# Substitutions in a nanobody designed against cce_0894

The target is the bacterial probable transcriptional regulatory protein cce_0894.

Target sequence: MAGHSKWANIKRQKERVDAKKGKTFAQLSRAIIVAAKHGIPDPAGNFQLRTAIEKAKAAGIPNDNIERAIAKGAGTYENDDTVYEEIRYEGYGVGGVAILIEAFTDNRNRTAADLRSAFNKNGGNLGETGCVSWMFEQKGVVRIEGNIDENALLEASMEGEADSYELYEEDDDQAAEVFTEMTNLDTLSQTLNDKNFNVTEVELRWIPNNLIYIENDEQAKSIIKLIEALESLDDVQNVTTNFEMADELMLLTVES

Starting nanobody, numbered sequentially rather than by an antibody scheme: QVQLVESGGGLVQAGGSLRLSCAASGSYDNGIATGWYRQAPGKQRELVAAINTRDQTMYADSVKGRFTISRDNAKNTVYLQMNSLKPGDTAVYYCNLRVDDWFITINYWGQGTQVTVSS

Predicted complex (target, then binder):
């Protein structure tokens, strides 16, 4: 389906269940700081903060570290002059694959240099702002888990003014993702919670309008290496692409 | 404030052609693309075609080779030429303007124009 890469879905599922394939402690801590900065610094009233905290706990970050990250985001942590800036970087991988990078950085020069190096080493080019973002739509996404009645989900999604939903079966559990306009995200999340769905994540996500299918094994490996290099950087929070590969290649490369 | 005004929709027989227009009024900083989306009854809204500020274009697979997006900067208008129309192209077509606001994008939408393709 356009906009919903099989490769990207599998990658997100693996990152959820395997801490070594997920984000670093630095990346997870920054996500908490930014969520606390942009909303109420209390997880009871801030779904994005609650999601960031749960991911940090799942990765083993101690509660004291989490509390300090919340305090930094709220502006109540006295011994830290570090100010993170939210910046979007854009570029191309081999085969014309579009790449969006969401960064939280305290040093633009370091971040730009690290990104340029990762792109150059893997056959890509860091581009100018706007060069690929037009190929994606930014959507609100609410993830729910548990025993899901699809008829009830459809009714709740319509009431919450969602654009669409997708059902998944993951590790013997059911899950769904419900998509909506960014400005409706909080409303949708509340509607699903009020209907007793188990809301586990609330986020903004870039959804590609079209996919670039890569059939060449060397190009697919180069794209994957590029994505992994970018994601390993502490300054980088998320990497989004319009990359997709043939099913045969997916079995050989996704297992890495 | 930005307003988008669509025109050119209507009823057409399969195999026919139709040209949609979208005139934008007002000014904005950091425009990155304009385009057309469509929504059929009971289906999700989908991108049909987009054109960025450098005249690079993108099309849904279902319309490639049949539809052409173009822009007239003097008139501040974006066009969608729809050829070889099929009943499956029946939908409300929406004009979209995407503006980059640093970290996020903002979308402006027209009111939509109905296109109906009869067999």
């Amino acid at each position: 389906m356009a906009g919903h890469s099989k490769w990207a879905n599998i990658k997100r599922q693996k990152e959820r269940v395997d801490a070594k394939k997920g984000k670093t402690f630095a990346q997870l801590s920054r996500a908490i700081i930014v969520a606390a900065k942009h909303g109420i610094p209390d997880p009871a009233g801030n779904f994005q903060l609650r999601t960031a905290i749960e991911k940090a706990k799942a990765a083993g970050i101690p509660n004291d570290n989490i509390e300090r990250a919340i305090a930094k985001g709220a502006g109540t942590y006295e011994n830290d002059d570090t100010v993170y800036e939210e910046i979007r970087y854009e570029g191309y991988g081999v085969g014309g694959v579009a790449i969006l990078i969401e960064a939280f950085t305290d040093n633009r020069n370091r971040t730009a240099a690290d990104l340029r190096s990762a792109f150059n080493k893997n056959g890509g080019n860091l581009g100018e702002t706007g060069c690929v973002s037009w190929m994606f739509e930014q959507k609100g996404v609410v993830r729910i888990e548990g025993n899901i009645d699809e008829n009830a989900l459809l009714e709740a999604s319509m009431e919450g003014e969602a654009d669409s939903y997708e059902l998944y079966e993951e590790d013997d559990d059911q899950a769904a993702e419900v998509f909506t306009e960014m400005t409706n995200l909080d409303t949708l999340s509340q509607t699903l919670n009020d209907k007793n769905f188990n809301v586990t994540e609330v986020e903004l996500r870039w959804i590609p309008n079209n996919l670039i299918y890569i059939e060449n094994d060397e190009q697919a490996k180069s794209i994957i290496k590029l994505i992994e290099a970018l994601e390993s950087l502490d300054d980088v929070q998320n990497v989004t692409t319009n990359f997709e590969m043939a099913d045969e290649l997916m079995l050989l490369t996704v297992e890495s | 404030q930005v307003q988008l005004v669509e025109s050119g929709g209507g009823l057409v027989q399969a195999g026919g052609s139709l040209r949609l227009s979208c005139a934008a009024s007002g000014s904005y900083d950091n425009g990155i693309a304009t385009g057309w989306y469509r929504q059929a009854p009971g289906k999700q809204r989908e991108l049909v075609a987009a054109i960025n500020t450098r005249d690079q274009t993108m099309y849904a697979d279902s319309v490639k080779g049949r539809f052409t997006i173009s822009r007239d900067n003097a008139k501040n208008t974006v066009y969608l030429q729809m050829n070889s129309l099929k009943p499956g192209d029946t939908a409300v077509y929406y004009c979209n303007l995407r503006v980059d606001d640093w970290f996020i994008t903002i979308n402006y939408w027209g009111q939509g124009t109905q296109v109906t393709v009869s067999s």

Every structure and every verdict on binding here comes from computation, not from experiment.

Mutant 1. Phe103Ala, in the binder's CDR3 loop, is predicted to bind worse than the starting design, which remains the incumbent. The phenylalanine ring rests against Glu86 and Ile87 on a strand of the target, whereas the alanine mutant cannot be placed reliably on the target. A lone methyl group probably covers too little of that surface.

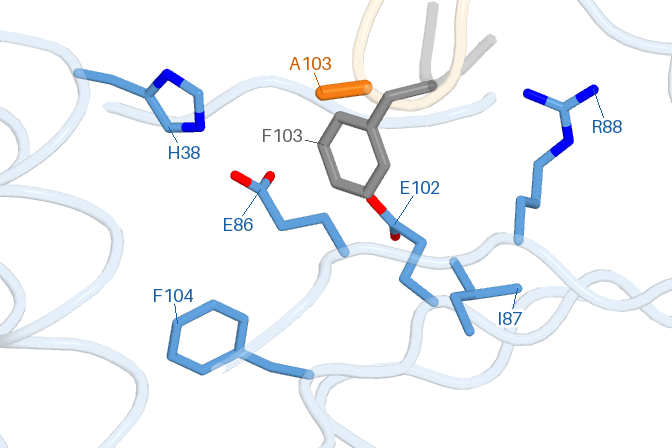
Phe103Ala near target Glu86, Ile87 and Phe104, with the old side chain in gray, the new one in orange and target residues in blue. Each close-up shows one of several predicted models, with close polar atoms joined by dashes; the discussion ignores those that don't recur across predictions.

Mutant 2. Arg98Asn, also in CDR3, ranks far lower than the incumbent and is dropped. Arginine donates hydrogen bonds to the target backbone at Trp134 and Phe136; with asparagine, no trustworthy complex emerges. Asparagine can form hydrogen bonds too, but it is much shorter and uncharged, which suggests that this position needs reach, positive charge or both.

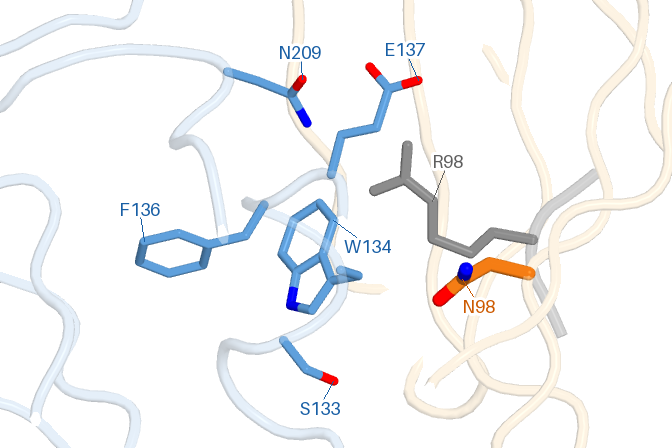
Arg98Asn beside target Trp134, Phe136 and Glu137.

Mutant 3. With Ile104His in CDR3, the modelled interface improves, and this mutant becomes the incumbent. Isoleucine lies against the target's Gln138 and Met182. Histidine keeps both contacts and adds a hydrogen bond to Gln138, while the binder's neighbouring Phe103 gains contact with target Phe104. A ring that can both pack and hydrogen-bond plausibly suits this partly polar patch better than a pure hydrocarbon does.

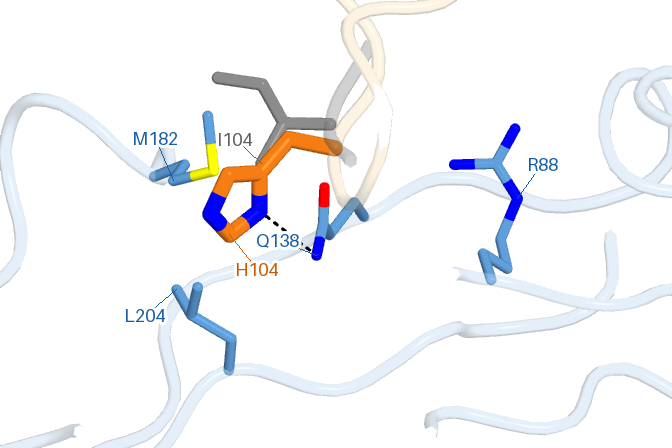
Ile104His with target Gln138 and Met182.

Mutant 4. The CDR3 substitutions Asp100Pro, Trp102Arg and Phe103Tyr together are predicted to be severely damaging, and none is kept. In the incumbent, Asp100 forms a salt bridge with target Arg88, Trp102 grazes the same arginine, and Phe103 nestles among target Glu86, Ile87, Glu102 and Phe104. The mutant has no dependable placement to inspect. Removing an acid and adding a positive charge near Arg88 could be costly, as could proline's rigidity or tyrosine's hydroxyl, but their effects cannot be separated.

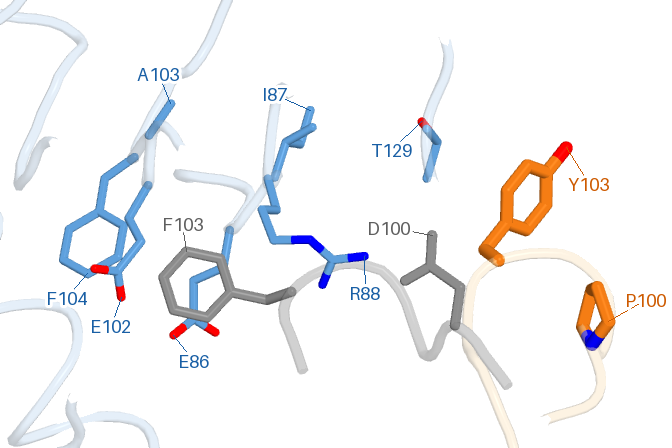
Phe103Tyr and Asp100Pro laid onto the incumbent's pose, near target Glu86, Arg88 and Phe104.

Mutant 5. Arg54Gly in CDR2 with Arg98Lys in CDR3 outperforms the incumbent in silico by a wide margin, and both are carried forward. Position 54 gives up a salt bridge to target Glu128 and makes no lasting contact as glycine. Position 98 trades hydrogen bonds to the target backbone, at Ser133 and Phe136 in this model, for a salt bridge with Glu137. Lysine's compact charged tip may suit that acid well, although this pair alone cannot show which substitution is responsible.

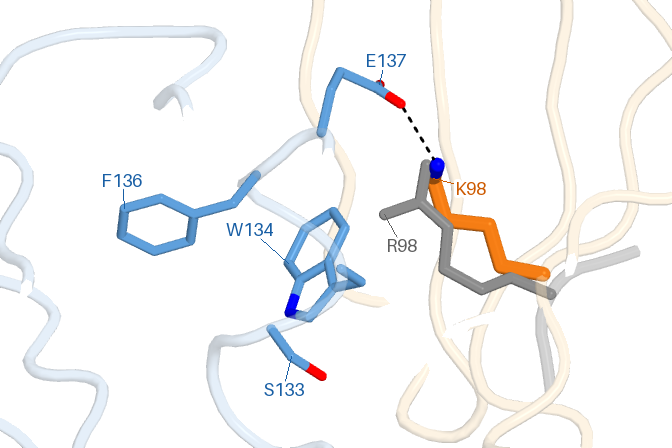
Arg98Lys among target Ser133, Trp134, Phe136 and Glu137.

Mutant 6. Val99Leu, Trp102Gly and Thr105Val, all in CDR3, give a design that is predicted to bind better and takes over as incumbent. Position 99 has no stable target contact before or after. Where Trp102 only brushes target Arg88, Gly102 forms a backbone-to-backbone hydrogen bond with it, and Val105 replaces threonine against target Trp206 with a wholly nonpolar surface. The binder's His104 gains a backbone hydrogen bond to Arg88 but stops packing against Gln138, and its Ile32 reaches target Gly130. Glycine may let the loop settle closer to the target strand, but the credit belongs to the group.

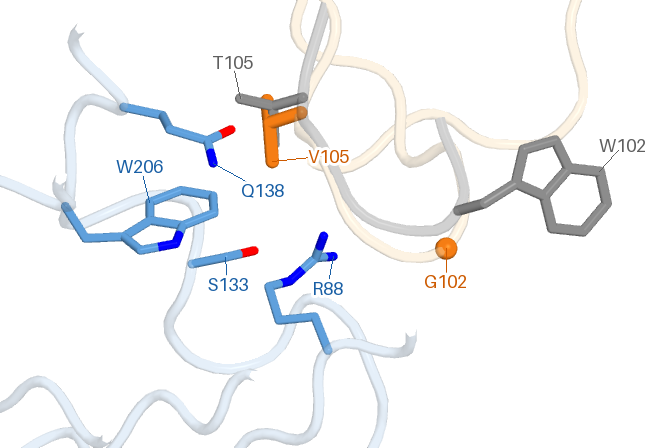
Thr105Val and Trp102Gly with target Arg88, Gln138 and Trp206.

Mutant 7. Met58Leu in CDR2 is predicted to be tolerated, ranking about level with the incumbent, so methionine stays. Methionine spans the target's Trp134, Met135, Asn209 and Asn210, and leucine retains all but Asn209. A shorter, branched hydrophobic side chain appears to do much the same job here.

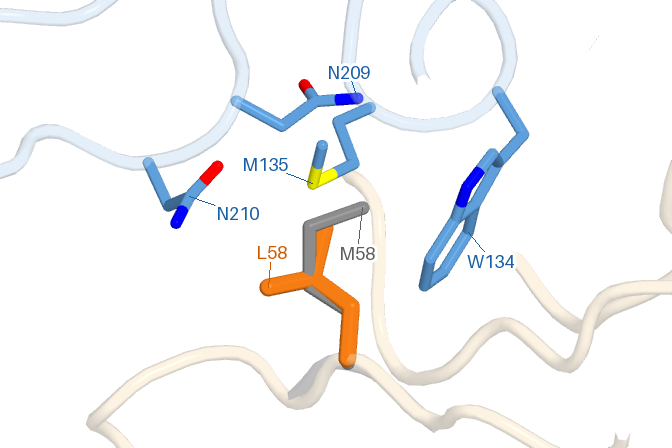
Met58Leu against target Trp134, Met135, Asn209 and Asn210.

Mutant 8. Asn52Lys in CDR2, combined with Asp100Ser and Phe103Leu in CDR3, ranks far lower and is discarded. The incumbent's Asn52 leans on target Trp134, its Asp100 pairs with Arg88, and its Phe103 covers the patch around Ile87. The mutant yields no reliable binding geometry, so its contacts are unknown. Serine cannot replace the salt bridge, and lysine may fit poorly beside the tryptophan, but either explanation is conjecture.

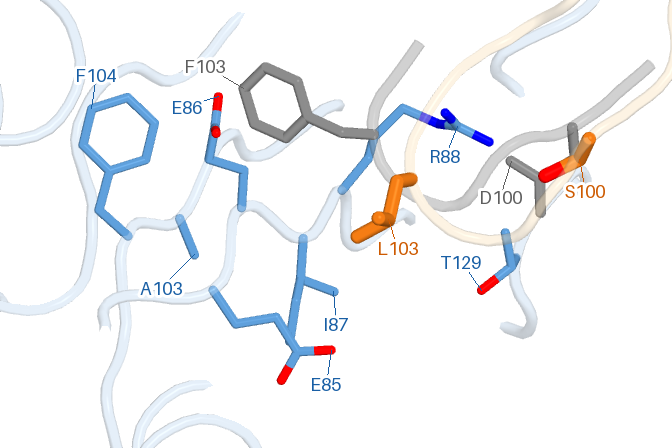
Phe103Leu and Asp100Ser superimposed on the incumbent's pose, near target Glu86, Ile87 and Arg88.

Mutant 9. With Ala50Phe and Thr57Arg in CDR2, the modelled interface deteriorates sharply, and the incumbent stands. Position 50 sits against target Trp134 in both designs, and position 57 only skims it. Elsewhere, binder Met58 loses contact with target Asn209, and binder Arg45 comes near the similarly charged target Lys139. The local contacts do not explain so large a drop, though the added bulk may shift the whole nanobody.

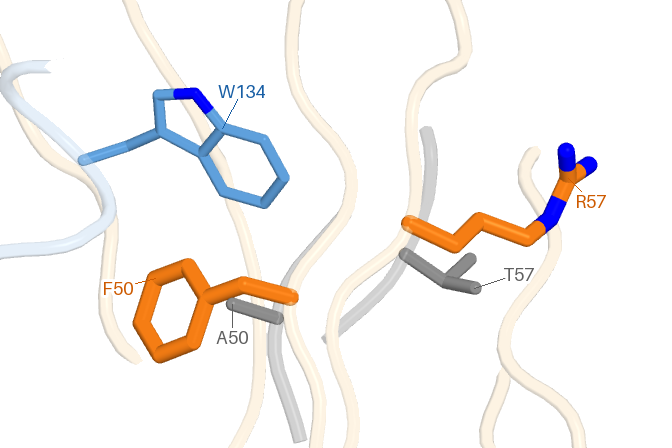
Ala50Phe and Thr57Arg around target Trp134.

Mutant 10. Phe103Leu on its own ranks about the same as the incumbent and is not adopted. Leucine preserves the backbone hydrogen bond to target Arg88 and the packing against Glu86, but loses Ile87, Glu102 and Phe104. The binder's Gly102 and His104 lose their backbone bonds to Arg88, while His104 gains a hydrogen bond to Gln138 and Ile32 meets Trp134, perhaps in compensation. Leucine alone therefore seems unlikely to account for the result of mutant 8.

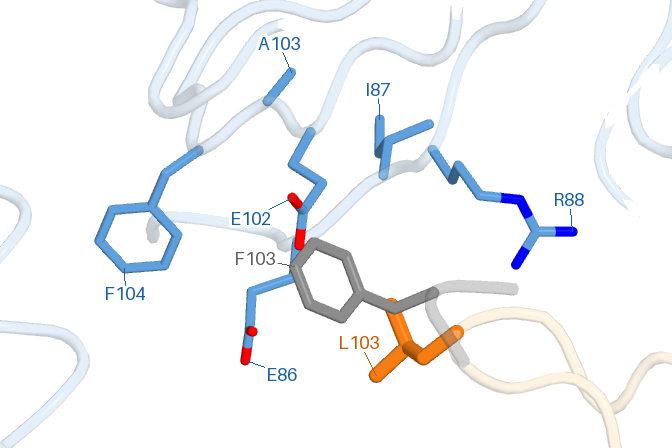
Phe103Leu with target Glu86, Ile87, Arg88 and Phe104.

Mutant 11. Asp101Gly in CDR3 is predicted to be advantageous and joins the incumbent. Neither residue holds a steady contact with the target, so the effect seems indirect. The binder's Gly102 still bonds to target Arg88 through its own backbone, though no longer to the arginine's backbone, and His104 gains a hydrogen bond to target Gln138. Glycine may allow a more comfortable loop shape, or losing a negative charge may help near the target's several acidic residues.

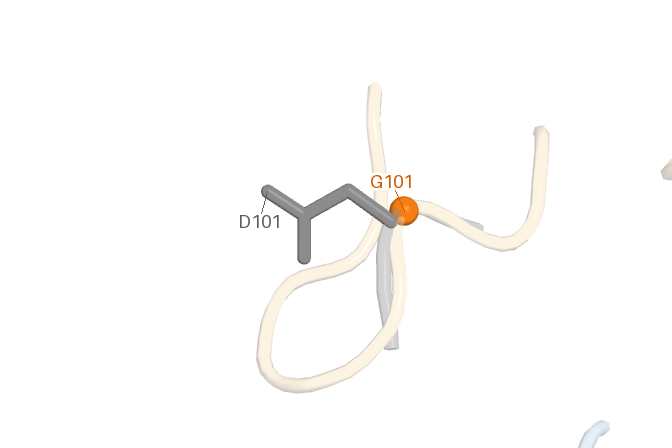
Asp101Gly, with no target residue close enough to be drawn.

Mutant 12. Ala33Val in CDR1, Tyr59Thr in CDR2 and Asp100Asn in CDR3 together underperform badly in silico and are left behind. Valine keeps alanine's contact with target Trp134, threonine loses the backbone hydrogen bond to Asn210, and asparagine reduces the salt bridge with Arg88 to a hydrogen bond. The binder's Ile32, Ala50 and Met58 also lose contacts, which new backbone bonds from CDR3 to target Gln138 evidently do not offset. The missing charge pair is one plausible cause among several.

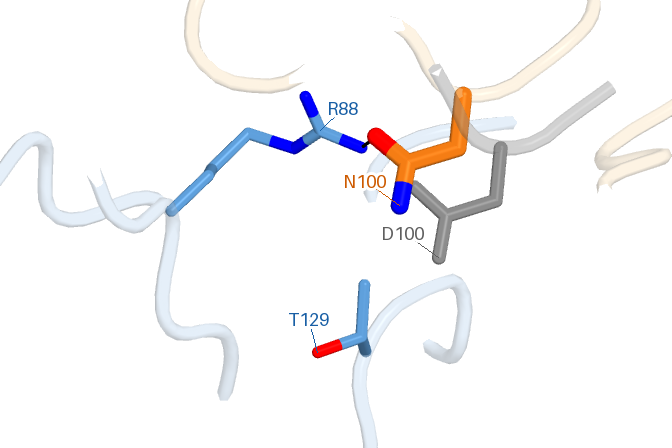
Asp100Asn beside target Arg88 and Thr129.

Mutant 13. Ala33Gly in CDR1, with Lys98Leu and Asp100Ser in CDR3, is predicted to bind far worse, leaving the incumbent in place. Glycine loses the contact with target Trp134. Leucine only grazes Ser133 and Trp134 and cannot pair with Glu137, while serine offers Arg88 a hydrogen bond in place of a salt bridge. The binder's framework Gln44 also lets go of target Asp163. Losing both CDR3 charge pairs is a likely explanation, although neither loss is isolated here.

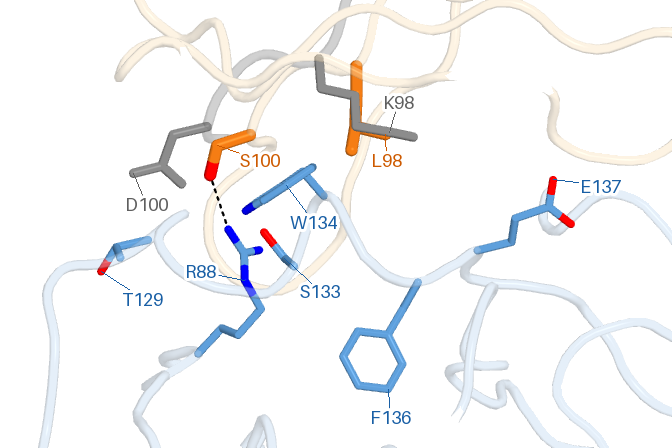
Lys98Leu and Asp100Ser with target Arg88, Trp134 and Glu137.

Mutant 14. Phe103Trp ranks lower, so phenylalanine is retained. The larger ring keeps the old packing partners, extends to the target's Val34, His38, Ala103 and Gln237, and hydrogen-bonds to the backbone of Ile87 and Ala103. However, the backbone bond to target Arg88 disappears, and binder Lys98 comes away from Trp134. Accommodating the indole may pull the loop out of position, a reminder that touching more residues need not improve an interface.

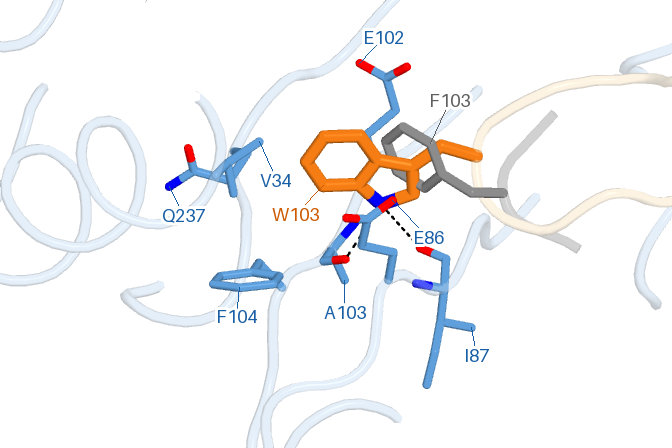
Phe103Trp among target Val34, Ile87, Ala103, Phe104 and Gln237.

Mutant 15. Met58Leu, now tried with Gly101 present, leaves the modelled interface about as good as before and again is not kept. As in mutant 7, leucine holds on to target Trp134, Met135 and Asn210 and gives up Asn209. The repeat supports the inference that this last contact contributes little.

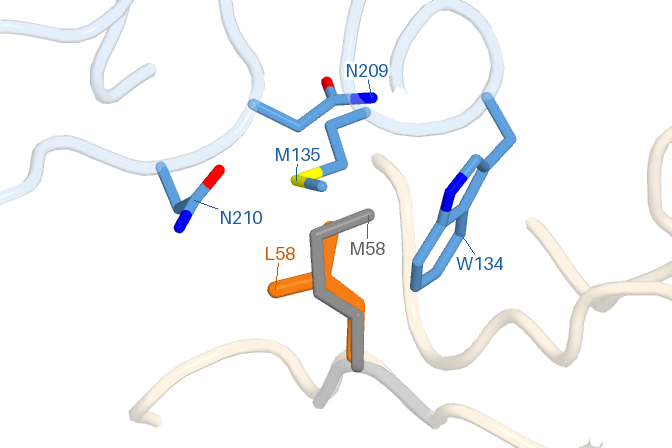
Met58Leu alongside target Trp134, Met135, Asn209 and Asn210.

Mutant 16. Lys98Arg, which restores the starting residue, is predicted to bind worse, and lysine stays. Arginine also forms the salt bridge with target Glu137 and adds hydrogen bonds to the backbone of Ser133 and Phe136. It lacks lysine's packing against Trp134, however, and binder Gln44 no longer packs against target Asp163. Since both residues are positive, the preference probably reflects shape, and it suggests that lysine contributes to the gain in mutant 5.

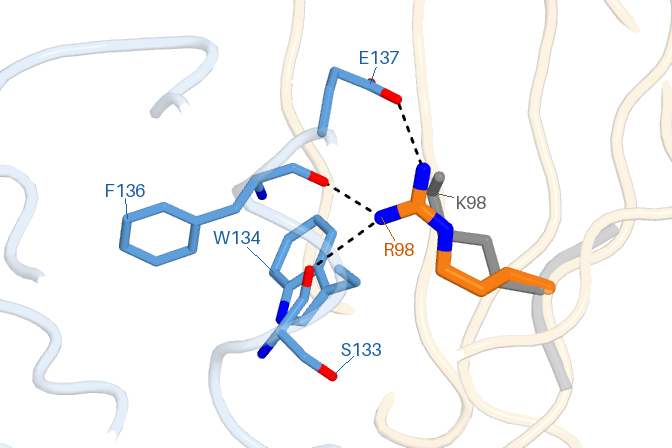
Lys98Arg near target Ser133, Trp134, Phe136 and Glu137.

Mutant 17. Thr57Asn in CDR2 is predicted to be neutral, and the incumbent is unchanged. Both side chains make only glancing contact with target Trp134. Exchanging one small polar residue for another at the rim of the interface appears to matter little.

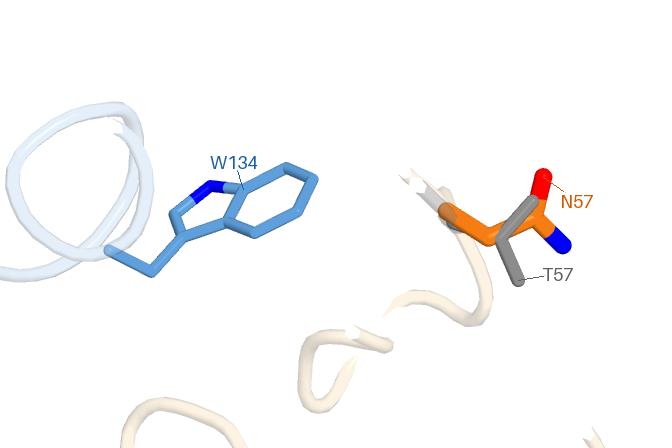
Thr57Asn next to target Trp134.

The best design overall is mutant 11, which carries Arg54Gly, Arg98Lys, Val99Leu, Asp101Gly, Trp102Gly, Ile104His and Thr105Val. It is predicted to bind far better than the starting nanobody, and its interface is modelled with confidence.

Final sequence: QVQLVESGGGLVQAGGSLRLSCAASGSYDNGIATGWYRQAPGKQRELVAAINTGDQTMYADSVKGRFTISRDNAKNTVYLQMNSLKPGDTAVYYCNLKLDGGFHVINYWGQGTQVTVSS

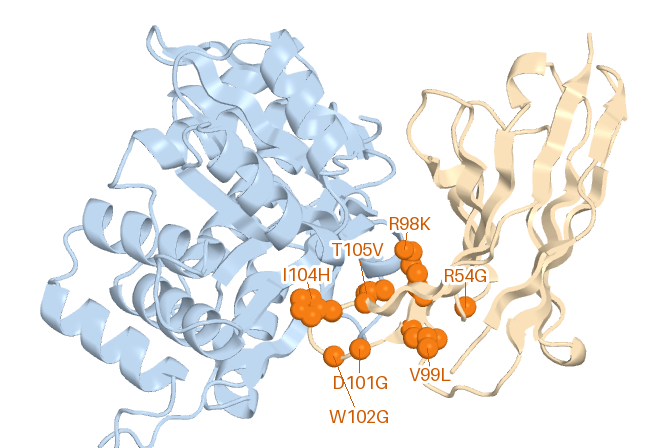
The whole final complex, with the target in pale blue, the binder in pale orange and side chains that differ from the start as orange spheres.

The predictions favor a binder that surrounds the target's helical Trp134 with small or medium side chains, here Ile32, Ala33, Ala50, Asn52, Gln56 and Met58, with leucine an acceptable alternative at 58. They also favor complementary charges in CDR3: lysine rather than arginine at 98, facing target Glu137, and aspartate at 100, facing Arg88. Every mutant lacking that aspartate ranks far lower, although each carries other substitutions too. The framework contacts from Tyr37 to target Glu137 and from Arg45 to Glu181 appear in both the starting and final designs but are untested.

Further along CDR3, the favored design has glycines at 101 and 102 and a backbone that hydrogen-bonds to target Arg88. Position 103 does best with a hydrophobic residue of intermediate size, phenylalanine or leucine. Histidine at 104 serves both target Gln138 and Met182, and valine at 105, introduced only as part of a group, covers Trp206. The predictions argue against alanine or tryptophan at 103, uncharged residues at 98 or 100, and the bulky pairing of phenylalanine at 50 with arginine at 57.